Side-chain replacements in a minibinder designed against an Mth938 domain-containing protein

Target, an Mth938 domain-containing protein: MASPTIASLSWGQMKVQGSTLTYKDCKVWPGGSRAWDWRETGTEHSPGVQPADVKEVAEKGVQTLVIGRGMSEALKVPPSTVEYLQKQGINVRVLQTEQAVKEYNALVAQGVRVGGVFHSTC

Starting minibinder, 85 residues: SELDVIRRIIRKHFPDASEKEFEEIINLLSLIIKERNSKSAEKVFKIIKYMAKSPPVEDEEDRKEMREHFMEFLKEELRKLKASQ

Backbone model:
Amino acid sequence: MASPTIASLSWGQMKVQGSTLTYKDCKVWPGGSRAWDWRETGTEHSPGVQPADVKEVAEKGVQTLVIGRGMSEALKVPPSTVEYLQKQGINVRVLQTEQAVKEYNALVAQGVRVGGVFHSTC
Amino acid sequence: SELDVIRRIIRKHFPDASEKEFEEIINLLSLIIKERNSKSAEKVFKIIKYMAKSPPVEDEEDRKEMREHFMEFLKEELRKLKASQ
């Protein structure tokens, strides 16, 4: 299944192709999307994104996983989370969220099996 | 004025803030933007530009969480700014 396009990004709001929901933070993968709820994993801006936050997307068989770390890059991404993904052969892109969405959508357009987790505020 | 514009943007995105909370946000912003030199001011203006271009979030619990996180962000940036002086 193809990765869905991120249809819009604004402060605290994201829309994804094929979803009627508006997400504050979201996970996307080939064939799906859902809300990224930090309470499920206990994630905070520091120490940041945990392996548990990306595990669901990684398990969808993605070649590349894009992490949007906030519009001001306040969300940390520890090396342990990047290493967790790299051990599975996944290419990791960690970017400011506006740039992350642009790169994610470019990969979708190229037919890459790309997933992502995106934080749309700080 | 610049601060009047910022007040309007903050009101748009955090309509539920108490007057005490609203004024605290504005005070933190003003202290940071006063120091035009800084990476902190640059980051804050970038966020304000995003907020200006965006409709407010409709979900009340999301707005509350976003307000709390924004306050934490401003306090951290002010701390960094003061440490660099």
């Amino acid at each position: 299944m193809a990765s869905p396009t991120i249809a819009s990004l604004s402060w605290g709001q994201m829309k994804v192709q094929g979803s009627t929901l508006t997400y504050k933070d979201c996970k996307v993968w080939p064939g799906g999307s859902r809300a990224w709820d930090w309470r499920e994993t206990g994630t905070e801006h520091s120490p940041g994104v945990q392996p548990a936050d990306v595990k669901e997307v990684a398990e969808k068989g993605v070649q590349t996983l894009v992490i949007g770390r906030g519009m001001s890059e306040a969300l940390k991404v520890p090396p342990s989370t990047v290493e967790y993904l790299q051990k599975q052969g996944i290419n990791v892109r960690v970017l400011q969220t506006e740039q992350a969405v642009k790169e994610y959508n470019a990969l979708v357009a190229q037919g890459v099996r790309v997933g992502g987790v995106f934080h749309s505020t700080c | 004025s610049e601060l009047d514009v910022i007040r309007r943007i903050i009101r748009k995105h955090f309509p539920d803030a108490s007057e005490k909370e609203f004024e605290e946000i504005i005070n933190l912003l003003s202290l940071i933007i006063k120091e035009r030199n800084s990476k902190s001011a640059e980051k804050v203006f970038k966020i304000i530009k995003y907020m200006a271009k965006s409709p407010p979030v409709e979900d009340e619990e999301d707005r509350k969480e976003m307000r709390e996180h924004f306050m934490e962000f401003l306090k951290e940036e002010l701390r960094k700014l003061k440490a660099s002086q």

The site consisted largely of target loops around W11, which met binder H13, I47, Y50, M51, S54 and M66. In the binder loop after helix 3, S54 hydrogen-bonded to the backbone of target W11, and the P55 backbone to target Q13. Binder helix 4 ran past target K24 and H45 and placed F73 against target S72, A74 and C122.

All structures and effects on binding described here were computed, not measured. Each round modified the parent, the best design up to that point.

In round 1, D62E was predicted to impair binding severely. In binder helix 4, D62 had rested against target K24, which the longer glutamate only grazed. Binder E65 also lost its salt bridge to that lysine, and binder M66 its contact with target G12, suggesting that extra length disturbed the neighbourhood despite the conserved charge.

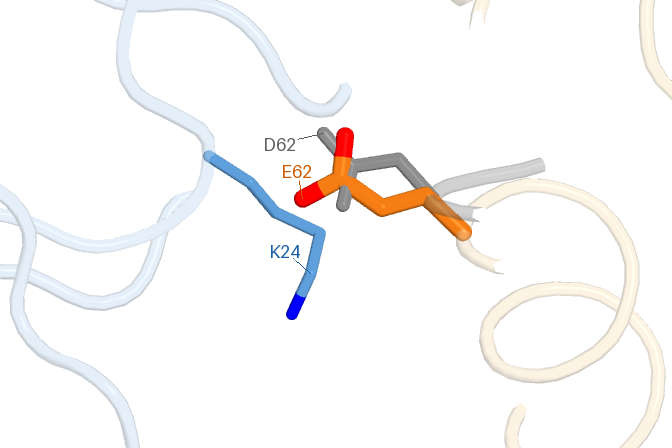
D62E beside target K24, with the old side chain in gray, the new one in orange and the target in blue. Dashes in these pictures mark polar contacts in a single prediction; only those that persist from model to model count as bonds in the text.

N37K, in round 2, left the ranking essentially unchanged and was not kept. Neither side chain at this binder loop position made lasting contact with the target.

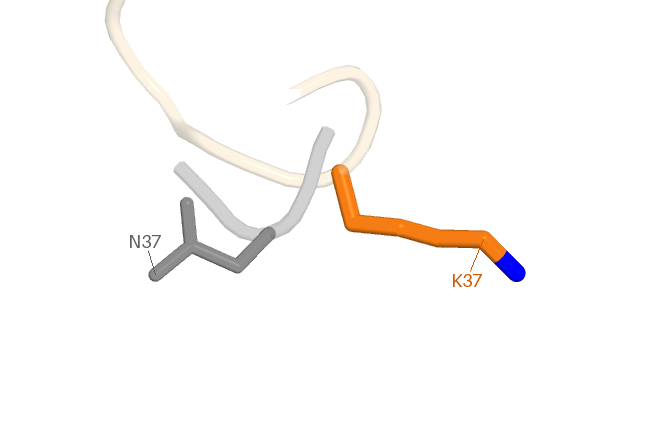
N37K, with no target residue near enough to draw.

Round 3 introduced S54N/V57H, which ranked far lower. In the binder loop, S54 had lain against target S10 and W11, and V57 against target G12 and Q13. The variant could not be placed reliably on the target. Larger side chains may fit poorly so close to the target backbone, though neither replacement was tested alone.

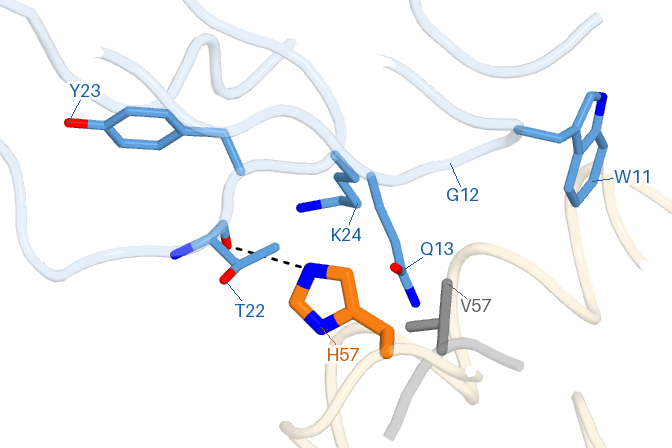
V57H with target W11, G12, Q13, T22, Y23 and K24.

In round 4, K20E/Y50N was superior by the score and became the parent. Binder position 20, in helix 2, stayed outside the interface. In helix 3, Y50 had touched target W11, M71 and E98, whereas asparagine reached only W11. Binder D62 gained a salt bridge to target R39, while binder M66 lost target W11 and G12. Removing a bulky ring may have let the binder settle differently, but the charge reversal at position 20 could also have contributed.

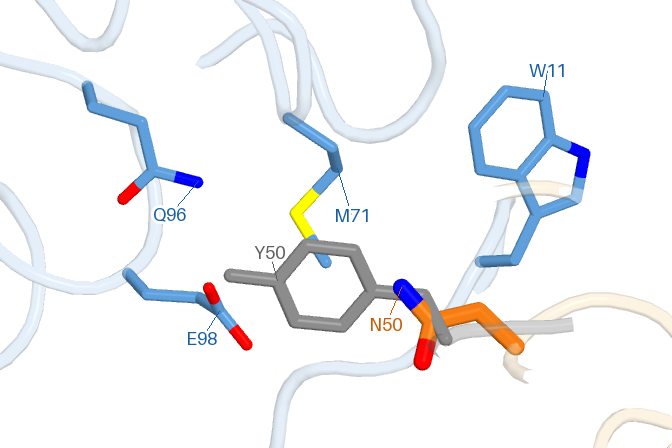
Y50N with target W11, M71, Q96 and E98.

V57N/H69S ranked far below the parent in round 5. Binder position 57 exchanged packing against target G12 for a glancing contact with K24. In helix 4, binder H69 had touched target W38 and H45 and hydrogen-bonded to E44; serine instead met target W11 as the binder shifted. Binder M51 and S54 both lost their hold on W11, a plausible reason for the decline.

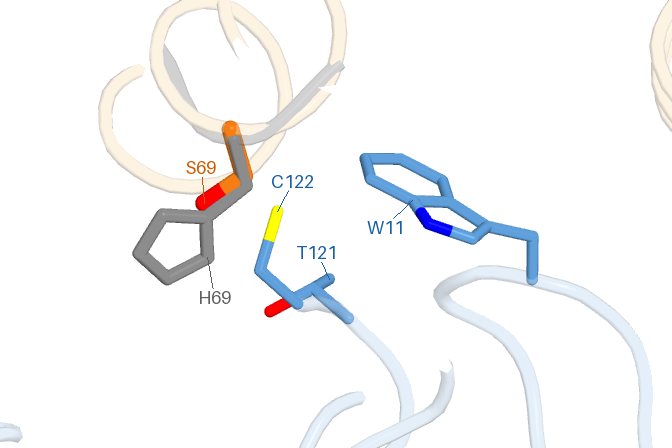
H69S with target W11, T121 and C122, the old binder superimposed on the new pose.

Round 6 tested K43L/E65A, which was markedly inferior by the score. Binder K43, in helix 3, had only brushed target S72, but binder E65, in helix 4, had formed a salt bridge with target K24. No dependable arrangement of the complex emerged, and the cost could not be divided between the two replacements.

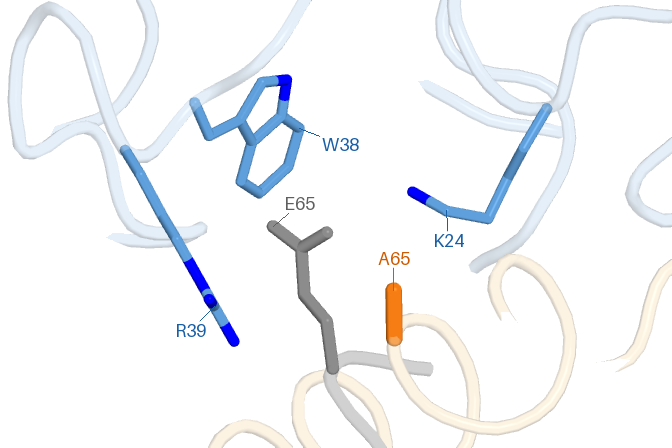
E65A with target K24, W38 and R39.

In round 7, N50V was predicted to improve binding and was carried forward. Valine kept the contact with target W11 and restored one with M71. Binder H13 also packed against target W11, and binder K43 engaged target S72, although the salt bridge to target R39 disappeared. A compact nonpolar side chain probably suits the surface formed by tryptophan and methionine better than a polar amide does.

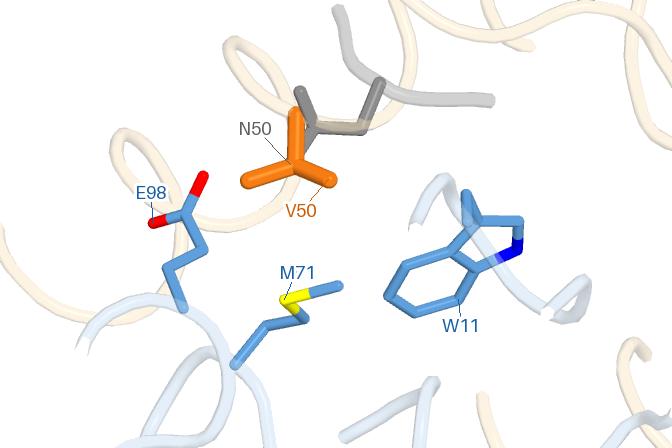
N50V with target W11, M71 and E98.

L31K/I32M made no appreciable difference to the ranking in round 8, and the parent stood. Neither position, both in binder helix 2, engaged the target steadily before or after.

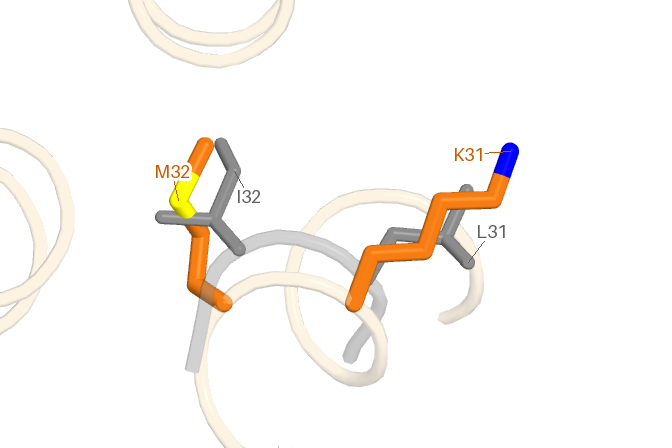
L31K/I32M, with no target residue within drawing distance.

Round 9 brought K43Y/H69E, which ranked higher and was adopted. Binder Y43 preserved the lysine's packing and backbone hydrogen bond with target S72. Binder H69 had by now only grazed target H45, whereas glutamate hydrogen-bonded to target H45, H119, T121 and the backbone of C122, and packed against H45 and C122. A carboxylate can accept several hydrogen bonds at once, so this network is a plausible source of the gain, though a contribution from Y43 was not excluded.

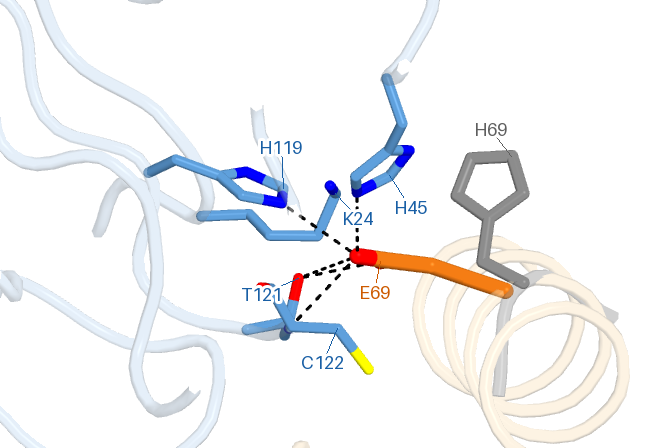
H69E with target K24, H45, H119, T121 and C122.

In round 10, E69L/F73M was predicted to impair binding greatly, and no reliable complex was obtained. Leucine cannot form the side-chain hydrogen bonds of binder E69, and methionine removed the ring that binder F73 had laid against target S72, A74 and C122. Either loss could have unseated helix 4.

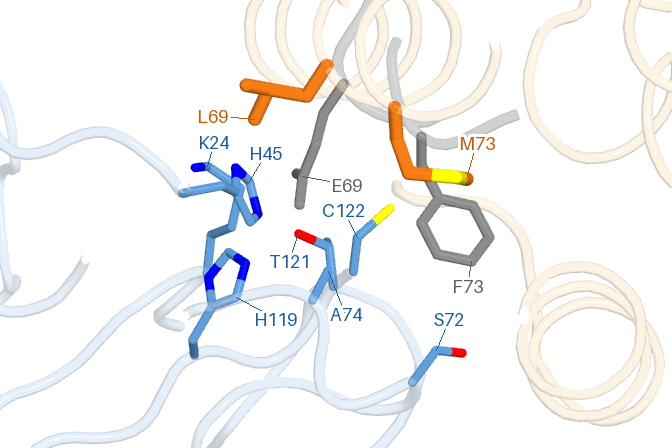
E69L/F73M with target K24, H45, S72, A74, H119, T121 and C122.

K53N/E69W, in round 11, ranked far lower and left the binder's placement uncertain. Binder K53, in helix 3, had scarcely reached target E98. The likelier cause was therefore the bulky indole at binder position 69, which cannot accept hydrogen bonds as a carboxylate does, although it was not tested separately.

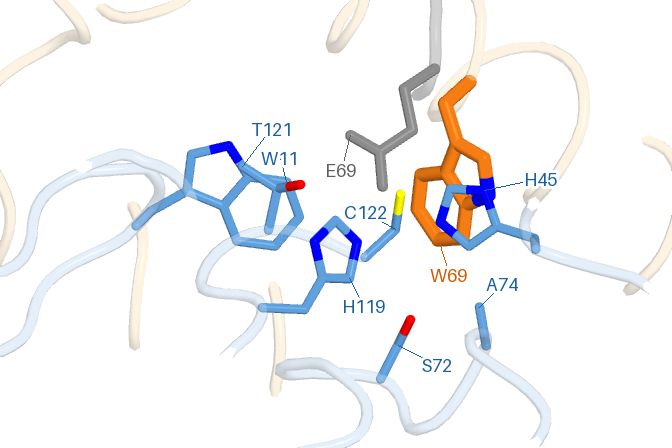
E69W with nearby target residues including W11, H45, H119, T121 and C122.

Round 12 combined Y43F/S54T and proved much inferior by the score. Binder F43 lost hold of target S72. Binder T54 lacked the serine's hydrogen bond and merely skimmed target S10, W11 and Q13. Binder H13, I47 and V50 also lost contacts with target W11, C122 and M71, respectively. Together, one hydroxyl fewer and one methyl more apparently loosened much of the interface.

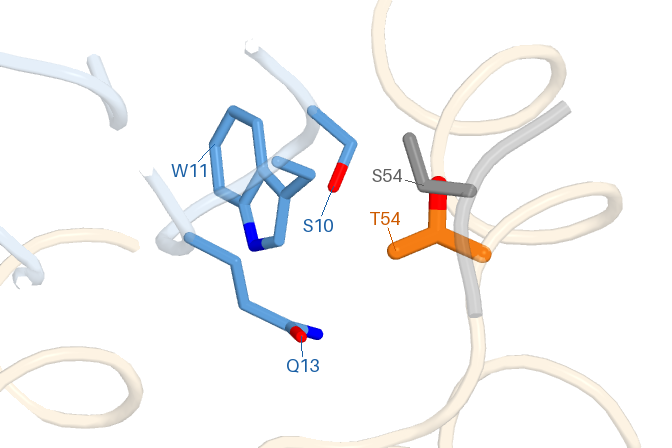
S54T with target S10, W11 and Q13.

In round 13, S54Y/V57Q ranked lower. Binder Y54 still touched target S10 and W11 but hydrogen-bonded to E98 instead of the W11 backbone. Binder Q57 traded the valine's packing for a hydrogen bond to the backbone of target G12. Although other contacts appeared, backbone hydrogen bonds from binder Y43 and P55 were lost, as was binder V50's contact with target W11. The new interactions seemingly did not repay these losses.

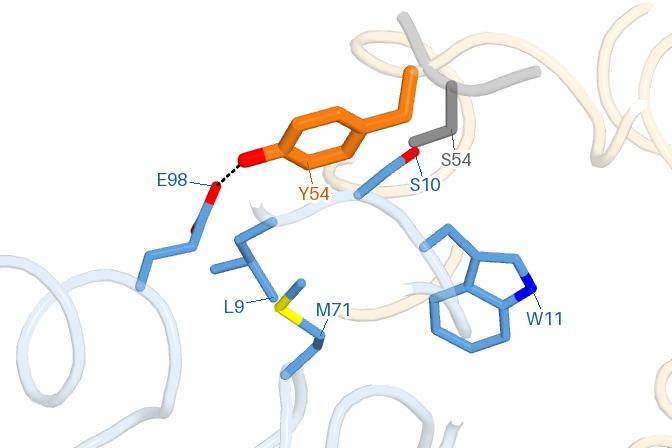
S54Y with target L9, S10, W11, M71 and E98.

F14Y ranked about level with the parent in round 14 and was not retained. In a binder loop, F14 had hardly touched target W11, and tyrosine added a hydrogen bond to it. The contacts do not explain why this brought no gain.

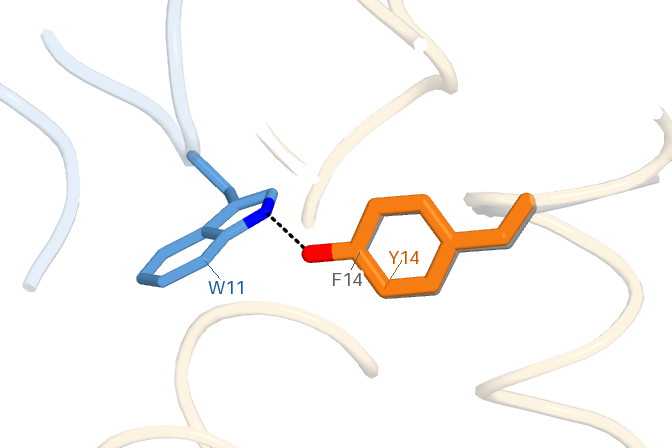
F14Y beside target W11.

Round 15 tested E65Q/E69N, which was predicted to impair binding sharply. Binder E65 no longer had a stable target partner, and glutamine only brushed target K24. Binder N69 lost the entire network with target H45, H119, T121 and C122, and binder F73 slipped off target S72. Being shorter and neutral, asparagine probably could not stand in for glutamate despite its polarity.

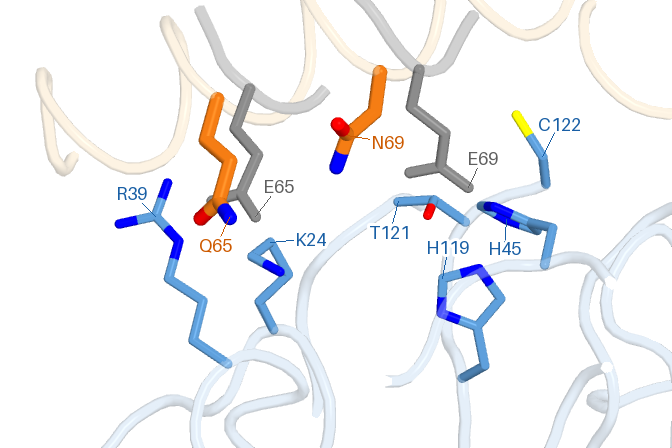
E65Q/E69N with target K24, R39, H45, H119, T121 and C122.

In round 16, D62T/R67L was superior by the score and became the parent. Binder D62 had by then no persistent target contact, whereas threonine packed against target K24. Binder position 67, also in helix 4, remained off the interface. Threonine's methyl group may suit the lysine's aliphatic stem, but an indirect effect of L67 was also possible.

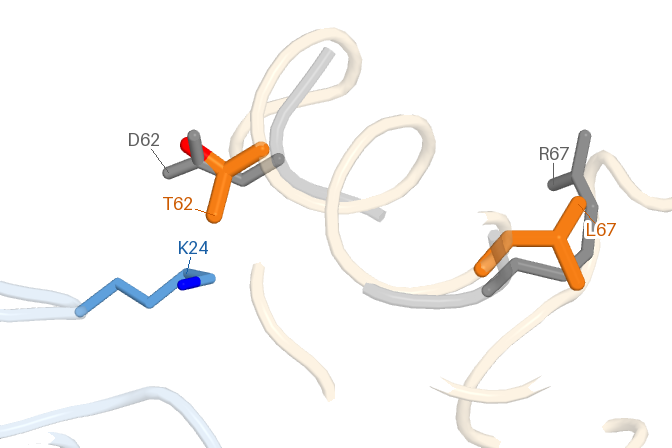
D62T/R67L with target K24.

V50I/E65D, in round 17, was predicted to leave binding much as it was, so the parent remained. Binder I50 kept target W11 and M71 and also reached E98, while binder K46 lost its salt bridge to that glutamate, perhaps an even trade. Binder position 65 had no steady partner with either acid.

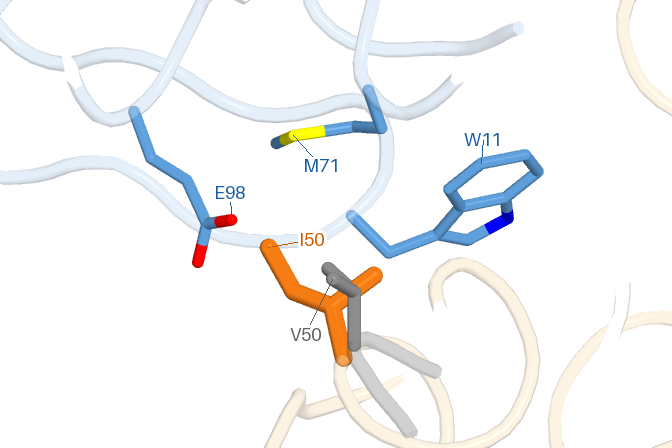
V50I with target W11, M71 and E98.

Round 18 introduced Y43E/F70M, which ranked lower. Binder E43 retained the backbone hydrogen bond to target S72 but not the packing. In helix 4, binder M70 packed against target W11, which F70 had only grazed, and binder I47 gained target M71. The lost packing at position 43 and a broken salt bridge between binder K46 and target E98 may have outweighed these additions.

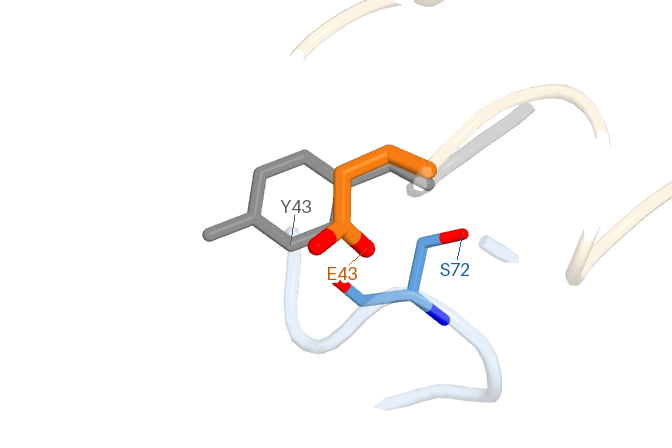
Y43E beside target S72.

In round 19, E69D/F73L was far inferior by the score. Binder D69 kept the charge but none of glutamate's contacts, which by then included a salt bridge to target K24. Binder L73 held target C122 but not S72 or A74, and binder Y43 lost its hydrogen bond to target S72. Aspartate was probably too short, although the missing ring may have shared the cost.

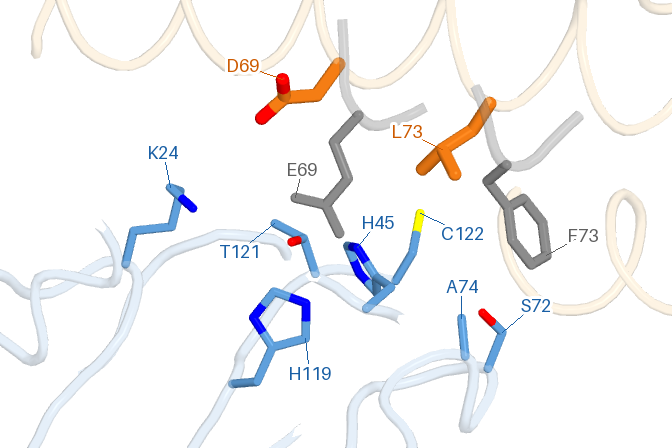
E69D/F73L with target K24, H45, S72, A74, H119, T121 and C122.

The best design was that of round 16, carrying K20E/K43Y/Y50V/D62T/R67L/H69E. It ranked far above the start, and its interface was predicted with confidence.

Final sequence: SELDVIRRIIRKHFPDASEEEFEEIINLLSLIIKERNSKSAEYVFKIIKVMAKSPPVEDEETRKEMLEEFMEFLKEELRKLKASQ

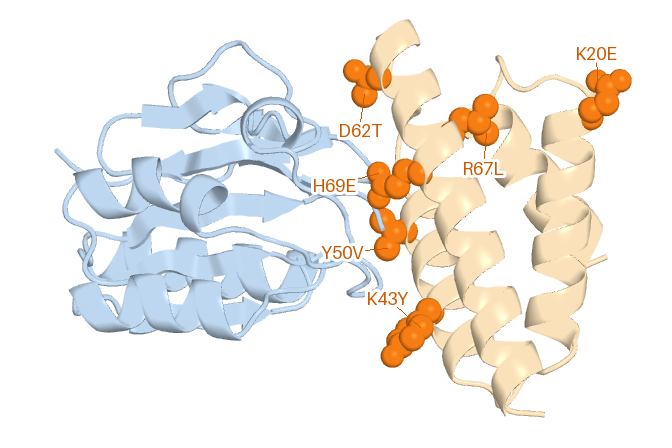
The final complex, with the target in pale blue, the binder in pale orange and side chains that differ from the start as orange spheres.

Overall, the predictions favored a largely nonpolar surface around target W11, supplied by binder I47, V50, M51 and M66 alongside H13. At binder position 50, valine or isoleucine served about equally, each spanning target W11 and M71. In helix 4, they favored glutamate at binder position 69, whose reach and charge appeared to suit target K24, H45, H119, T121 and the C122 backbone, with binder F73 covering target S72, A74 and C122. The binder loop fared best with small S54, P55 and V57 lying along target S10 to Q13. Supporting contacts came from binder Y43 on target S72, binder K46 on target E98 and binder T62 on target K24.

The predictions disfavored glutamate at binder position 62 in the starting design. They also disfavored every variant that enlarged binder S54, put a polar residue in place of V57, removed the F73 ring or replaced E69, though all of these came as paired replacements. Changes confined to positions away from the target made little difference, and an added hydrogen bond was not by itself enough to improve predicted binding.